User: The target is Streptococcus methylated-DNA--protein-cysteine methyltransferase: MTVFYQTTYSSPIGDLSLLADEEGLLGVWFLEQRYFQRGYEEILALEEDNRHLIAARKWLDAYFKGENPSLSALSLCPRGTAFQQRVWQLLQDIPYGETLTYGDIAQRLNCPSAQAVGGAVGKNPLSIMIPCHRVLGSRGHLTGYAGGLDRKNWLLAHEQSAI

The starting minibinder is: QELDEEMIFQMEVFIEYMDIAIENQLNGNDEPDPDDPMSVPPMSPETFEMYKRMKKFLKRLLKKLKQ

Structure prediction before any mutation:
């Protein structure tokens, strides 16, 4: 029997829903974002932190203070297809304060469809920690973010001011 | 085998593309946005239904191939 844990984290740009099981962190979503709790719509969760949610809260505290905390303290367990997993792994390689385009990601994966890359990026279940906000459109345009473009702009500006 | 892995990758890419096309149709998106990577052309009703069936078929096939 898998036990799920869910709590809310209050951030400067809105509340985040945090979800974990015994193995690791499953989700970090802004409330009412696109794909909110995708794949977990029918679960029952205890309204309390486990060790993974506690670690996630410390990470988010550091991030929003302007630090670049290491992901090594977190056990990230995003669920998805092998293709989605490859995209999300590549996103984690985008350095703090830097960006790539959807086309750059498609090229690195030898993926013939930037649209398929866009789909996978948008379905990222771990907002901020898997940094899909660091992905831009073909001309460096701010486009596509499950949490909304205002939040995407905020996160990018936040990272730039901390450098 | 490496050939099976490449086929699985391409099938998953196509499924993701069909997902986006289906979602755009259900959301009523009328005009393509060239800067939005998830902006795809609208489909005919026949193509929309074909994508839904094809997606289900490919997902079933992928499940068998990964066993």
């Amino acid at each position: 029997m898998t036990v799920f844990y869910q709590t809310t984290y209050s951030s400067p740009i809105g509340d985040l829903s945090l979800l974990a099981d015994e193995e690791g962190l499953l989700g970090v979503w802004f409330l009412e974002q696109r794909y909110f709790q995708r794949g977990y719509e029918e679960i029952l969760a205890l309204e309390e932190d486990n060790r993974h949610l506690i670690a996630a809260r410390k990470w988010l505290d550091a991030y929003f203070k302007g630090e670049n905390p290491s992901l090594s303290a977190l056990s990230l367990c995003p669920r998805g297809t092998a293709f989605q997993q490859r995209v999300w792994q590549l996103l984690q390689d985008i350095p703090y304060g830097e960006t790539l385009t959807y086309g750059d990601i498609a090229q690195r994966l030898n993926c013939p469809s930037a649209q398929a890359v866009g789909g996978a990026v948008g379905k990222n279940p771990l907002s901020i920690m898997i940094p899909c906000h660091r992905v831009l459109g073909s001309r460096g345009h701010l486009t596509g973010y499950a949490g909304g473009l205002d939040r995407k702009n905020w996160l990018l500006a936040h990272e730039q001011s901390a450098i | 085998q490496e050939l099976d892995e490449e086929m699985i990758f391409q099938m998953e890419v196509f499924i993701e593309y069909m997902d986006i096309a289906i979602e755009n149709q259900l959301n009523g998106n009328d005009e393509p946005d060239p800067d939005d990577p998830m902006s795809v052309p609208p489909m005919s009703p026949e193509t929309f239904e074909m994508y839904k069936r094809m997606k289900k078929f490919l997902k079933r096939l992928l499940k068998k191939l990964k066993q």

Where do they meet?

Expert: Every structure and outcome here is a prediction, not an experimental result. The binder's first helix lies against target helices carrying Phe83, Gln84, Gln115, Gly119 and Lys123, and reaches target Arg34 and Tyr35. A binder loop meets target Tyr102, Gly118 and His141. The working design is the best one so far, initially this sequence.

User: If it acquires Glu16Asp, Glu23Met and Val40Asn, which way does binding move?

Expert: Downward, by prediction. In the helix, Asp16 keeps its polar partners, but Met23 cannot reproduce glutamate's salt bridge to target Arg34 or hydrogen bond to target Tyr35. That loss may outweigh the new hydrogen bond from loop residue Asn40 to target Gln115.

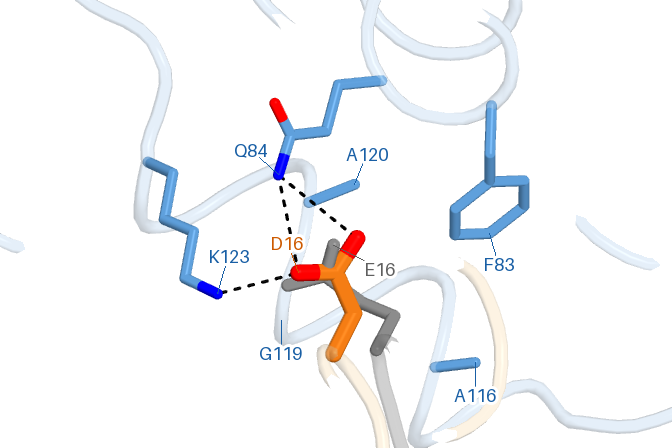
Glu16Asp beside target Gln84 and Lys123, with the old side chain gray, the new one orange and target residues blue. Only one of the repeated predictions is pictured each time, with dashes for its possible hydrogen bonds; the discussion ignores those that don't recur across predictions.

User: Is the Tyr17Phe, Glu23Val mutant an improvement or a regression?

Expert: A predicted regression. Either ring at helix position 17 rests against target Gln115, whereas Val23 has no lasting target contact. Losing glutamate's links to target Arg34 and Tyr35 is again the likelier cause.

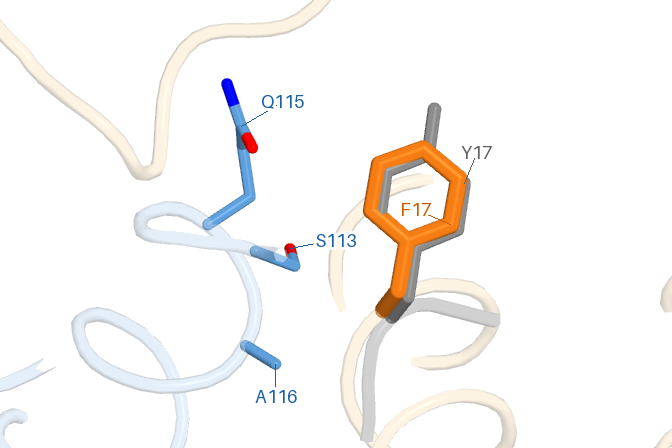
Tyr17Phe near target Ser113, Gln115 and Ala116.

User: I'm thinking about Ile20Asn, Met38Gly and Ser39Pro. Worth it?

Expert: Probably not; binding is predicted to fall sharply. Asn20 trades packing against target Gly119 for a hydrogen bond to the target's Gln115 backbone, Gly38 loses methionine's contacts with target Gly118 and Gly119, and the binder shifts. Pro39 makes no steady contact, but adjacent glycine and proline could reshape the loop.

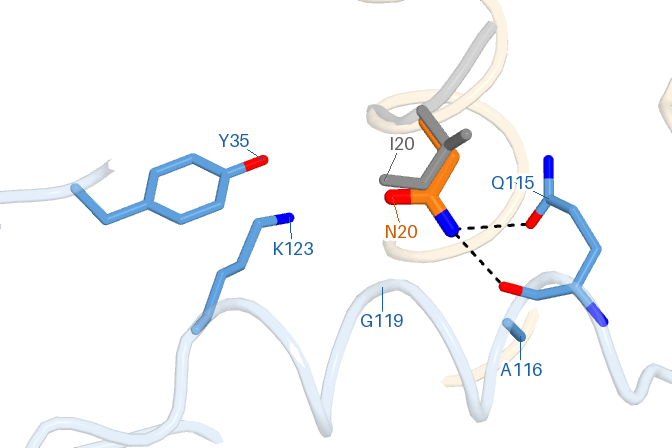
Ile20Asn near target Gln115 and Gly119.

User: Are Phe9Asn, Glu16Ser and Pro37Arg likely to reinforce the interaction?

Expert: No, they are expected to undermine it severely. The mutant cannot be placed reliably, so its contacts are unknown. It gives up the Phe9 ring against target Phe83, Glu16's bonds to target Gln84 and Lys123, and the loop proline against target Tyr102. Any of these could matter.

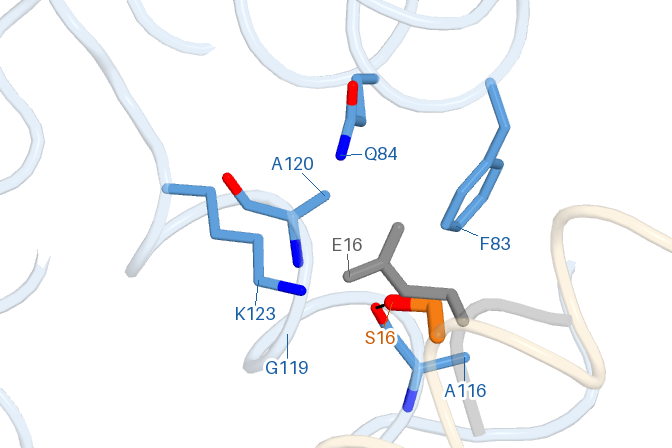
Glu16Ser with target Phe83, Gln84 and Lys123.

User: Do Val13Leu, Glu16Arg and Ile20Val leave the target bound more firmly?

Expert: No, far less firmly in the prediction, and no dependable arrangement emerges. All three lie on the helix's contact face. Arginine puts a positive charge where glutamate pairs with target Lys123, so repulsion is plausible, and leucine might crowd target Phe83.

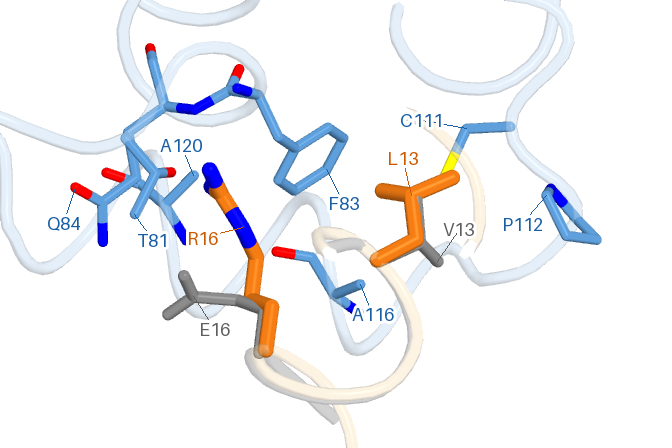
Glu16Arg and Val13Leu laid onto the working design's pose, near target Phe83, Gln84 and Pro112.

User: Where would binding go with Glu16Leu, Asp35Glu and Pro37Arg?

Expert: Steeply downward, as modelled, again without a trustworthy complex. Leucine cannot supply Glu16's polar bonds, while the loop substitutions alter residues that meet target His141 and Tyr102. All three mutants with uncertain placement replace Glu16 with a nonacidic residue, suggesting its charge matters.

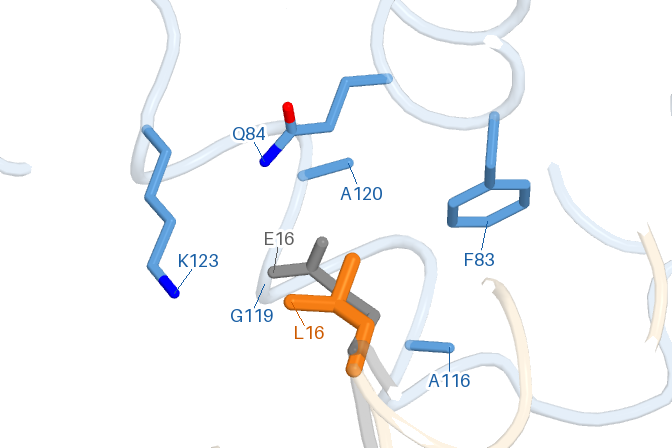
Glu16Leu with target Phe83, Gln84 and Lys123.

User: Does Glu23Trp with Asp35Ser improve on the working design?

Expert: No, a regression is predicted. Ser35 preserves the hydrogen bond to target His141. Trp23 leans on target Arg34 but forfeits the salt bridge and the bond to target Tyr35, so bulk seems a poor replacement for charge.

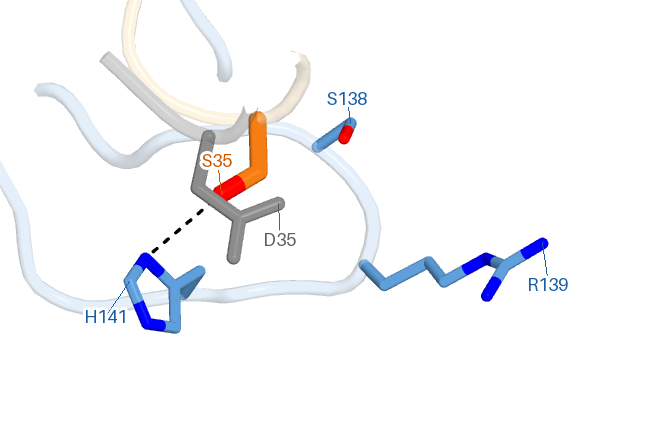
Asp35Ser near target Ser138, Arg139 and His141.

User: Are Asp4Ile and Val13Ala worth making?

Expert: Not for binding; no real change is expected, so neither is kept. Helix position 4 has no steady target contact either way. Ala13 still touches target Phe83 but loses target Cys111 and Pro112. Those contacts may be dispensable, or offset by a new salt bridge from Asp35 to target Arg139.

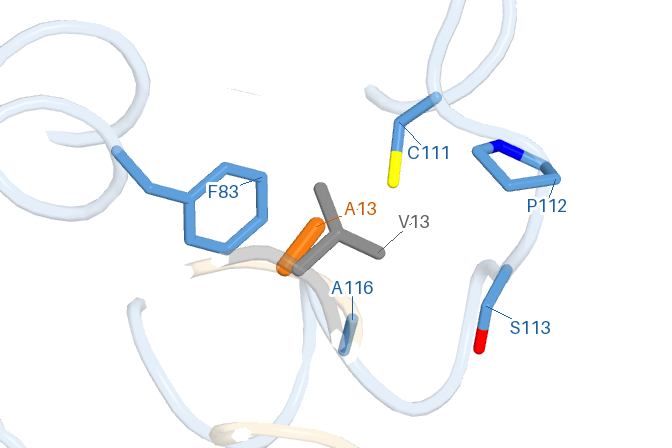
Val13Ala near target Phe83, Cys111 and Pro112.

User: Would Ile20Asn, Ala21Val and Met38Asp strengthen the interaction?

Expert: No, they are predicted to weaken it. Asn20 bonds to the backbone of target Gln115, a residue Val21 only grazes. Asp38 abandons methionine's packing against target Gly118 and Gly119, and Asp35 loses its hydrogen bond to target His141. A charge may suit that glycine surface poorly.

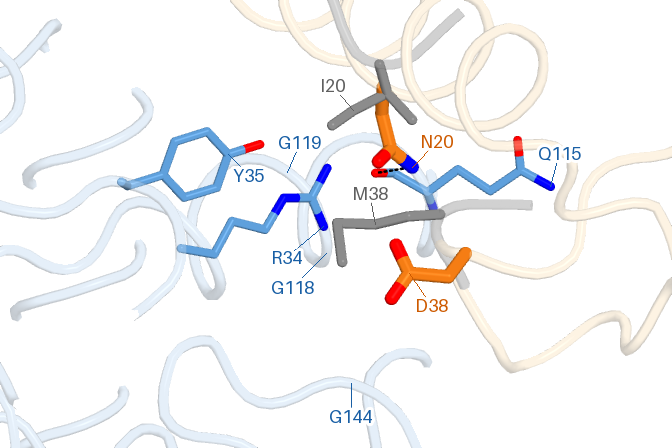
Met38Asp and Ile20Asn near target Gln115, Gly118 and Gly119.

User: Is the target held more firmly with Gln10Met and Met38Ala?

Expert: No, about as firmly by prediction, so the starting design stays. On the helix, Met10 settles against target Pro112, which glutamine only brushes. Ala38 still meets target Gly118, and the loop exchanges target His141 for contacts with target Gly144 and Arg34. A long side chain at 38 appears optional.

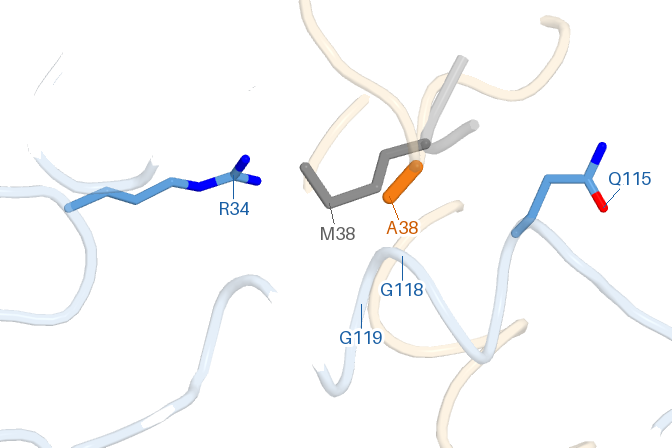
Met38Ala near target Gly118 and Gly119.

User: Suppose the binder acquires Glu16Asp and Ile20Val. Which way does binding go?

Expert: Downward, the prediction says. Asp16 retains its bonds to target Gln84 and Lys123 but loses target Gly119, which Val20 hardly reaches. Shortening both neighbours on this helix face may loosen the fit.

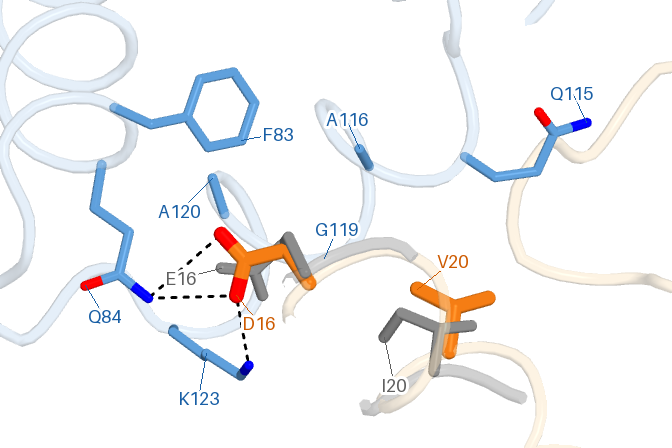
Glu16Asp and Ile20Val near target Gln84, Gly119 and Lys123.

User: Is Val13Ala with Ala21Gly an improvement or a regression?

Expert: A predicted improvement, and both enter the working design. Ala13 again keeps only target Phe83. Gly21 scarcely meets target Gln115, but that residue gains a backbone hydrogen bond with Tyr17 and packing from Ile20. Smaller side chains may let the helix sit closer. Since Val13Ala is neutral alongside Asp4Ile, Gly21 may contribute, though it is not tested alone.

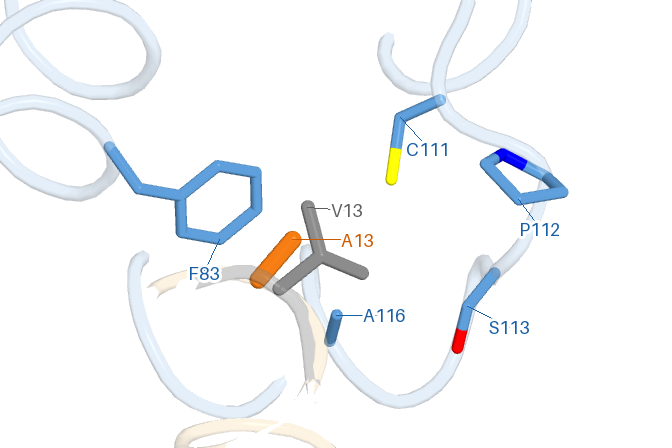
Val13Ala with target Phe83, Pro112 and Ala116.

User: How about Glu16Phe and Val40Ser? Worth it?

Expert: Probably not; a large drop in binding is predicted, with no reliable docking arrangement. Phenylalanine cannot replace glutamate's bonds to target Gln84 and Lys123, and serine offers less nonpolar surface than Val40 presents to target Gln115.

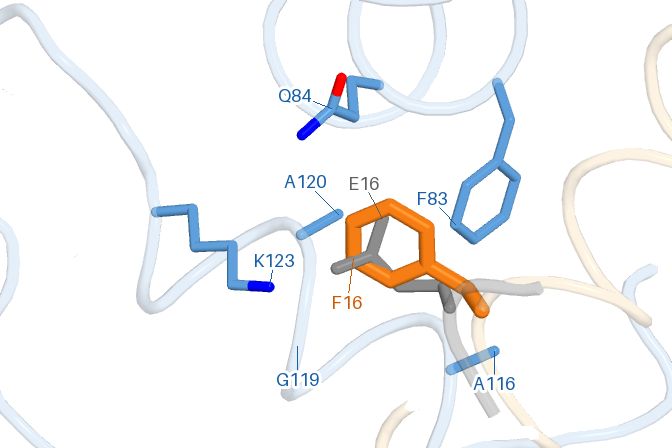
Glu16Phe with target Phe83, Gln84 and Lys123.

User: Is the interaction reinforced by Tyr17Phe and Met38Thr?

Expert: Yes, as modelled, and both carry forward. Phe17 keeps tyrosine's packing and backbone hydrogen bond with target Gln115, neither of which needs the hydroxyl. Thr38 retains target Gly118 but loses target Gly144, and Asp19's salt bridge to target Lys123 disappears. These contacts do not explain the gain.

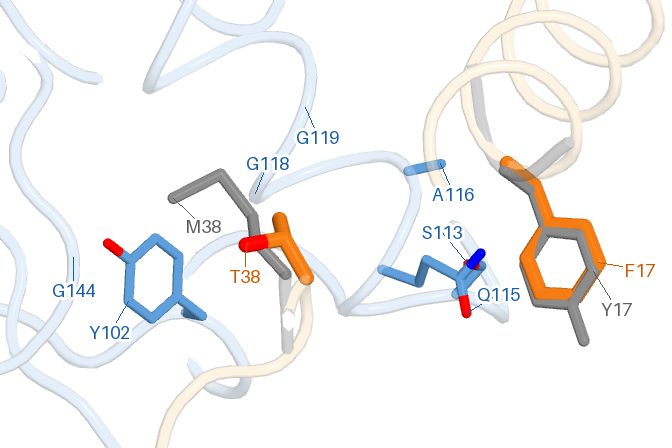
Met38Thr and Tyr17Phe near target Gln115 and Gly118.

User: Do Glu12Met, Ile20Ser and Pro37Ile give a firmer hold?

Expert: No, a much weaker one is expected. Met12 loses glutamate's hydrogen bonds to the backbone of target Ala82 and Phe83, at a helix start where exposed amides typically welcome an acid. Ser20 loses target Gly119, and although Ile37 keeps proline's partners, the loop sheds hydrogen bonds to target Ser138 and Thr143. The blame may be shared.

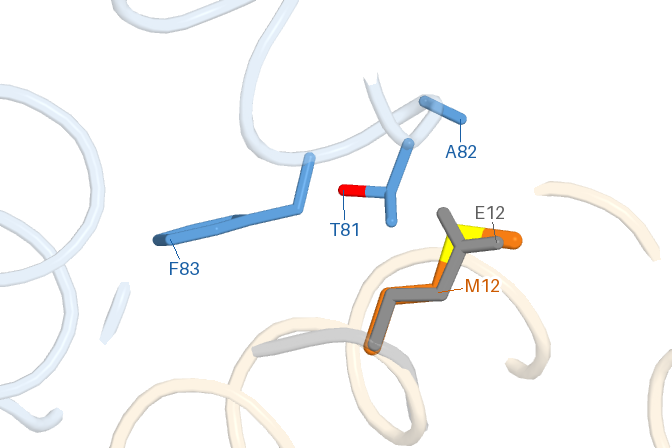
Glu12Met near target Thr81, Ala82 and Phe83.

User: With Asp19Glu and Asp36Gly, where does binding head?

Expert: Far downward, by prediction. The longer Glu19 reaches from the helix to form a salt bridge with target Lys123. However, Gly36 largely loses aspartate's contact with target Thr143, and Asp35 stops packing against target His141. Glycine may leave the loop too flexible.

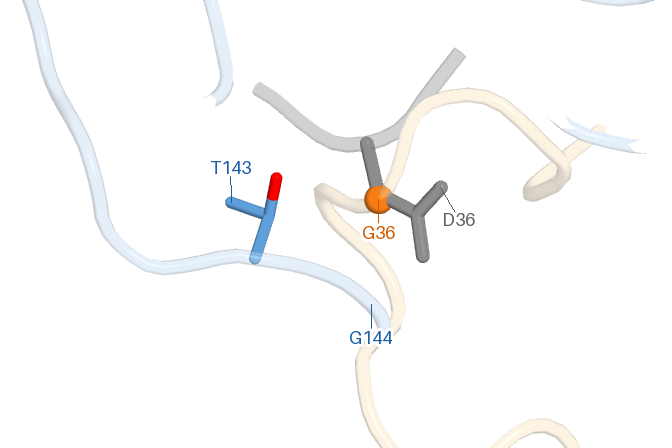
Asp36Gly near target Thr143 and Gly144.

User: Is the Gln10Tyr, Met18Leu, Ile20Val mutant a step forward or back?

Expert: A predicted step forward, and all three are kept. Tyr10 hydrogen-bonds to the backbone of target Asn110, a residue glutamine only skims. Helix position 18 stays off the interface, while Val20 keeps target Gln115 but loses target Gly119. Tyrosine's reach is a plausible explanation, though no mutant isolates it.

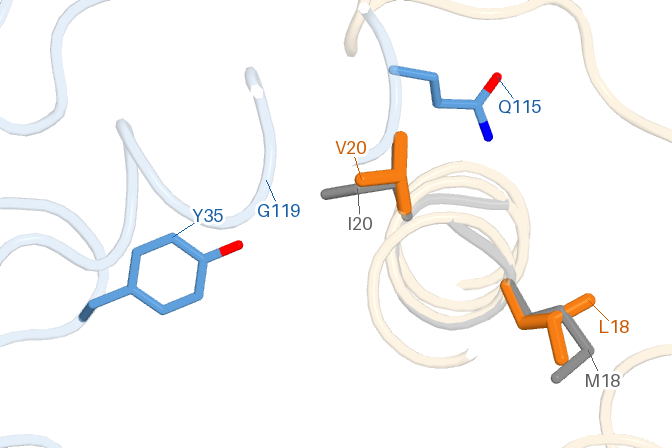
Ile20Val and Met18Leu with target Tyr35, Gln115 and Gly119.

User: Would Val20Ala and Asp35Glu be worthwhile?

Expert: Probably not; binding is predicted to fall. Ala20 still touches target Gln115. Glu35 bonds to the target's Ser138 backbone but lacks aspartate's salt bridge to target Arg139 and hydrogen bond to target His141. The longer acid may fit this loop less well, though trimming position 20 could also cost something.

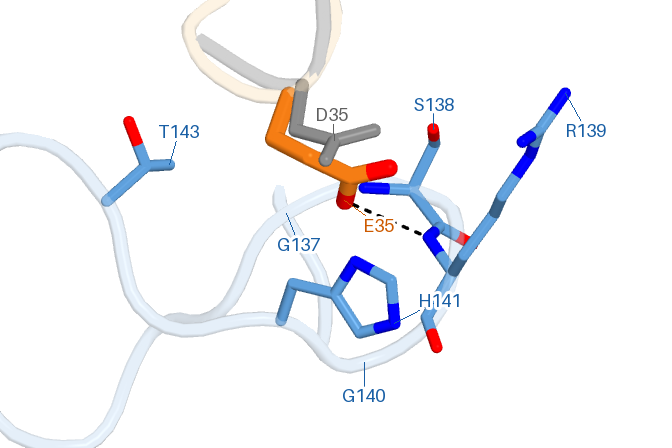
Asp35Glu near target Ser138, Arg139 and His141.

User: Which design is best overall?

Expert: The one carrying Gln10Tyr, Val13Ala, Tyr17Phe, Met18Leu, Ile20Val, Ala21Gly and Met38Thr. It is predicted to bind far better than the start, with a confidently modelled interface.

Its sequence is: QELDEEMIFYMEAFIEFLDVGIENQLNGNDEPDPDDPTSVPPMSPETFEMYKRMKKFLKRLLKKLKQ

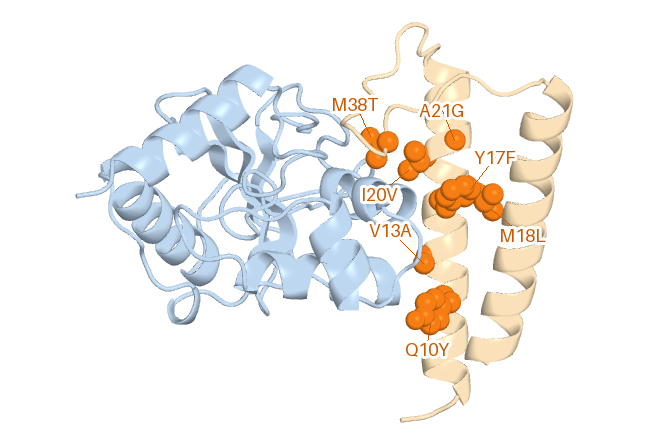
The final complex, with the target pale blue, the binder pale orange and side chains that differ from the start as orange spheres.

User: What does this target want from a binder?

Expert: The predictions favor acids along one helix face: Glu12 for the backbone of target Ala82 and Phe83, Glu16 for target Gln84 and Lys123, and Glu23 for target Arg34 and Tyr35. Around them, they favor nonpolar packing, with Phe9 and a small Ala13 against target Phe83, and Phe17 and Val20 against target Gln115. Tyr10 and Gly21 also belong to improved mutants. In the loop, they favor Asp35 for target Ser138, Arg139 and His141, Asp36 beside target Thr143, Pro37 against target Tyr102, and a modest uncharged residue at 38.

They disfavor mutants that remove the helix acids, shorten Glu16, lengthen Asp35, make position 20 polar, or put glycine at 36 or 38. Because the substitutions come in groups, each of these preferences remains an inference.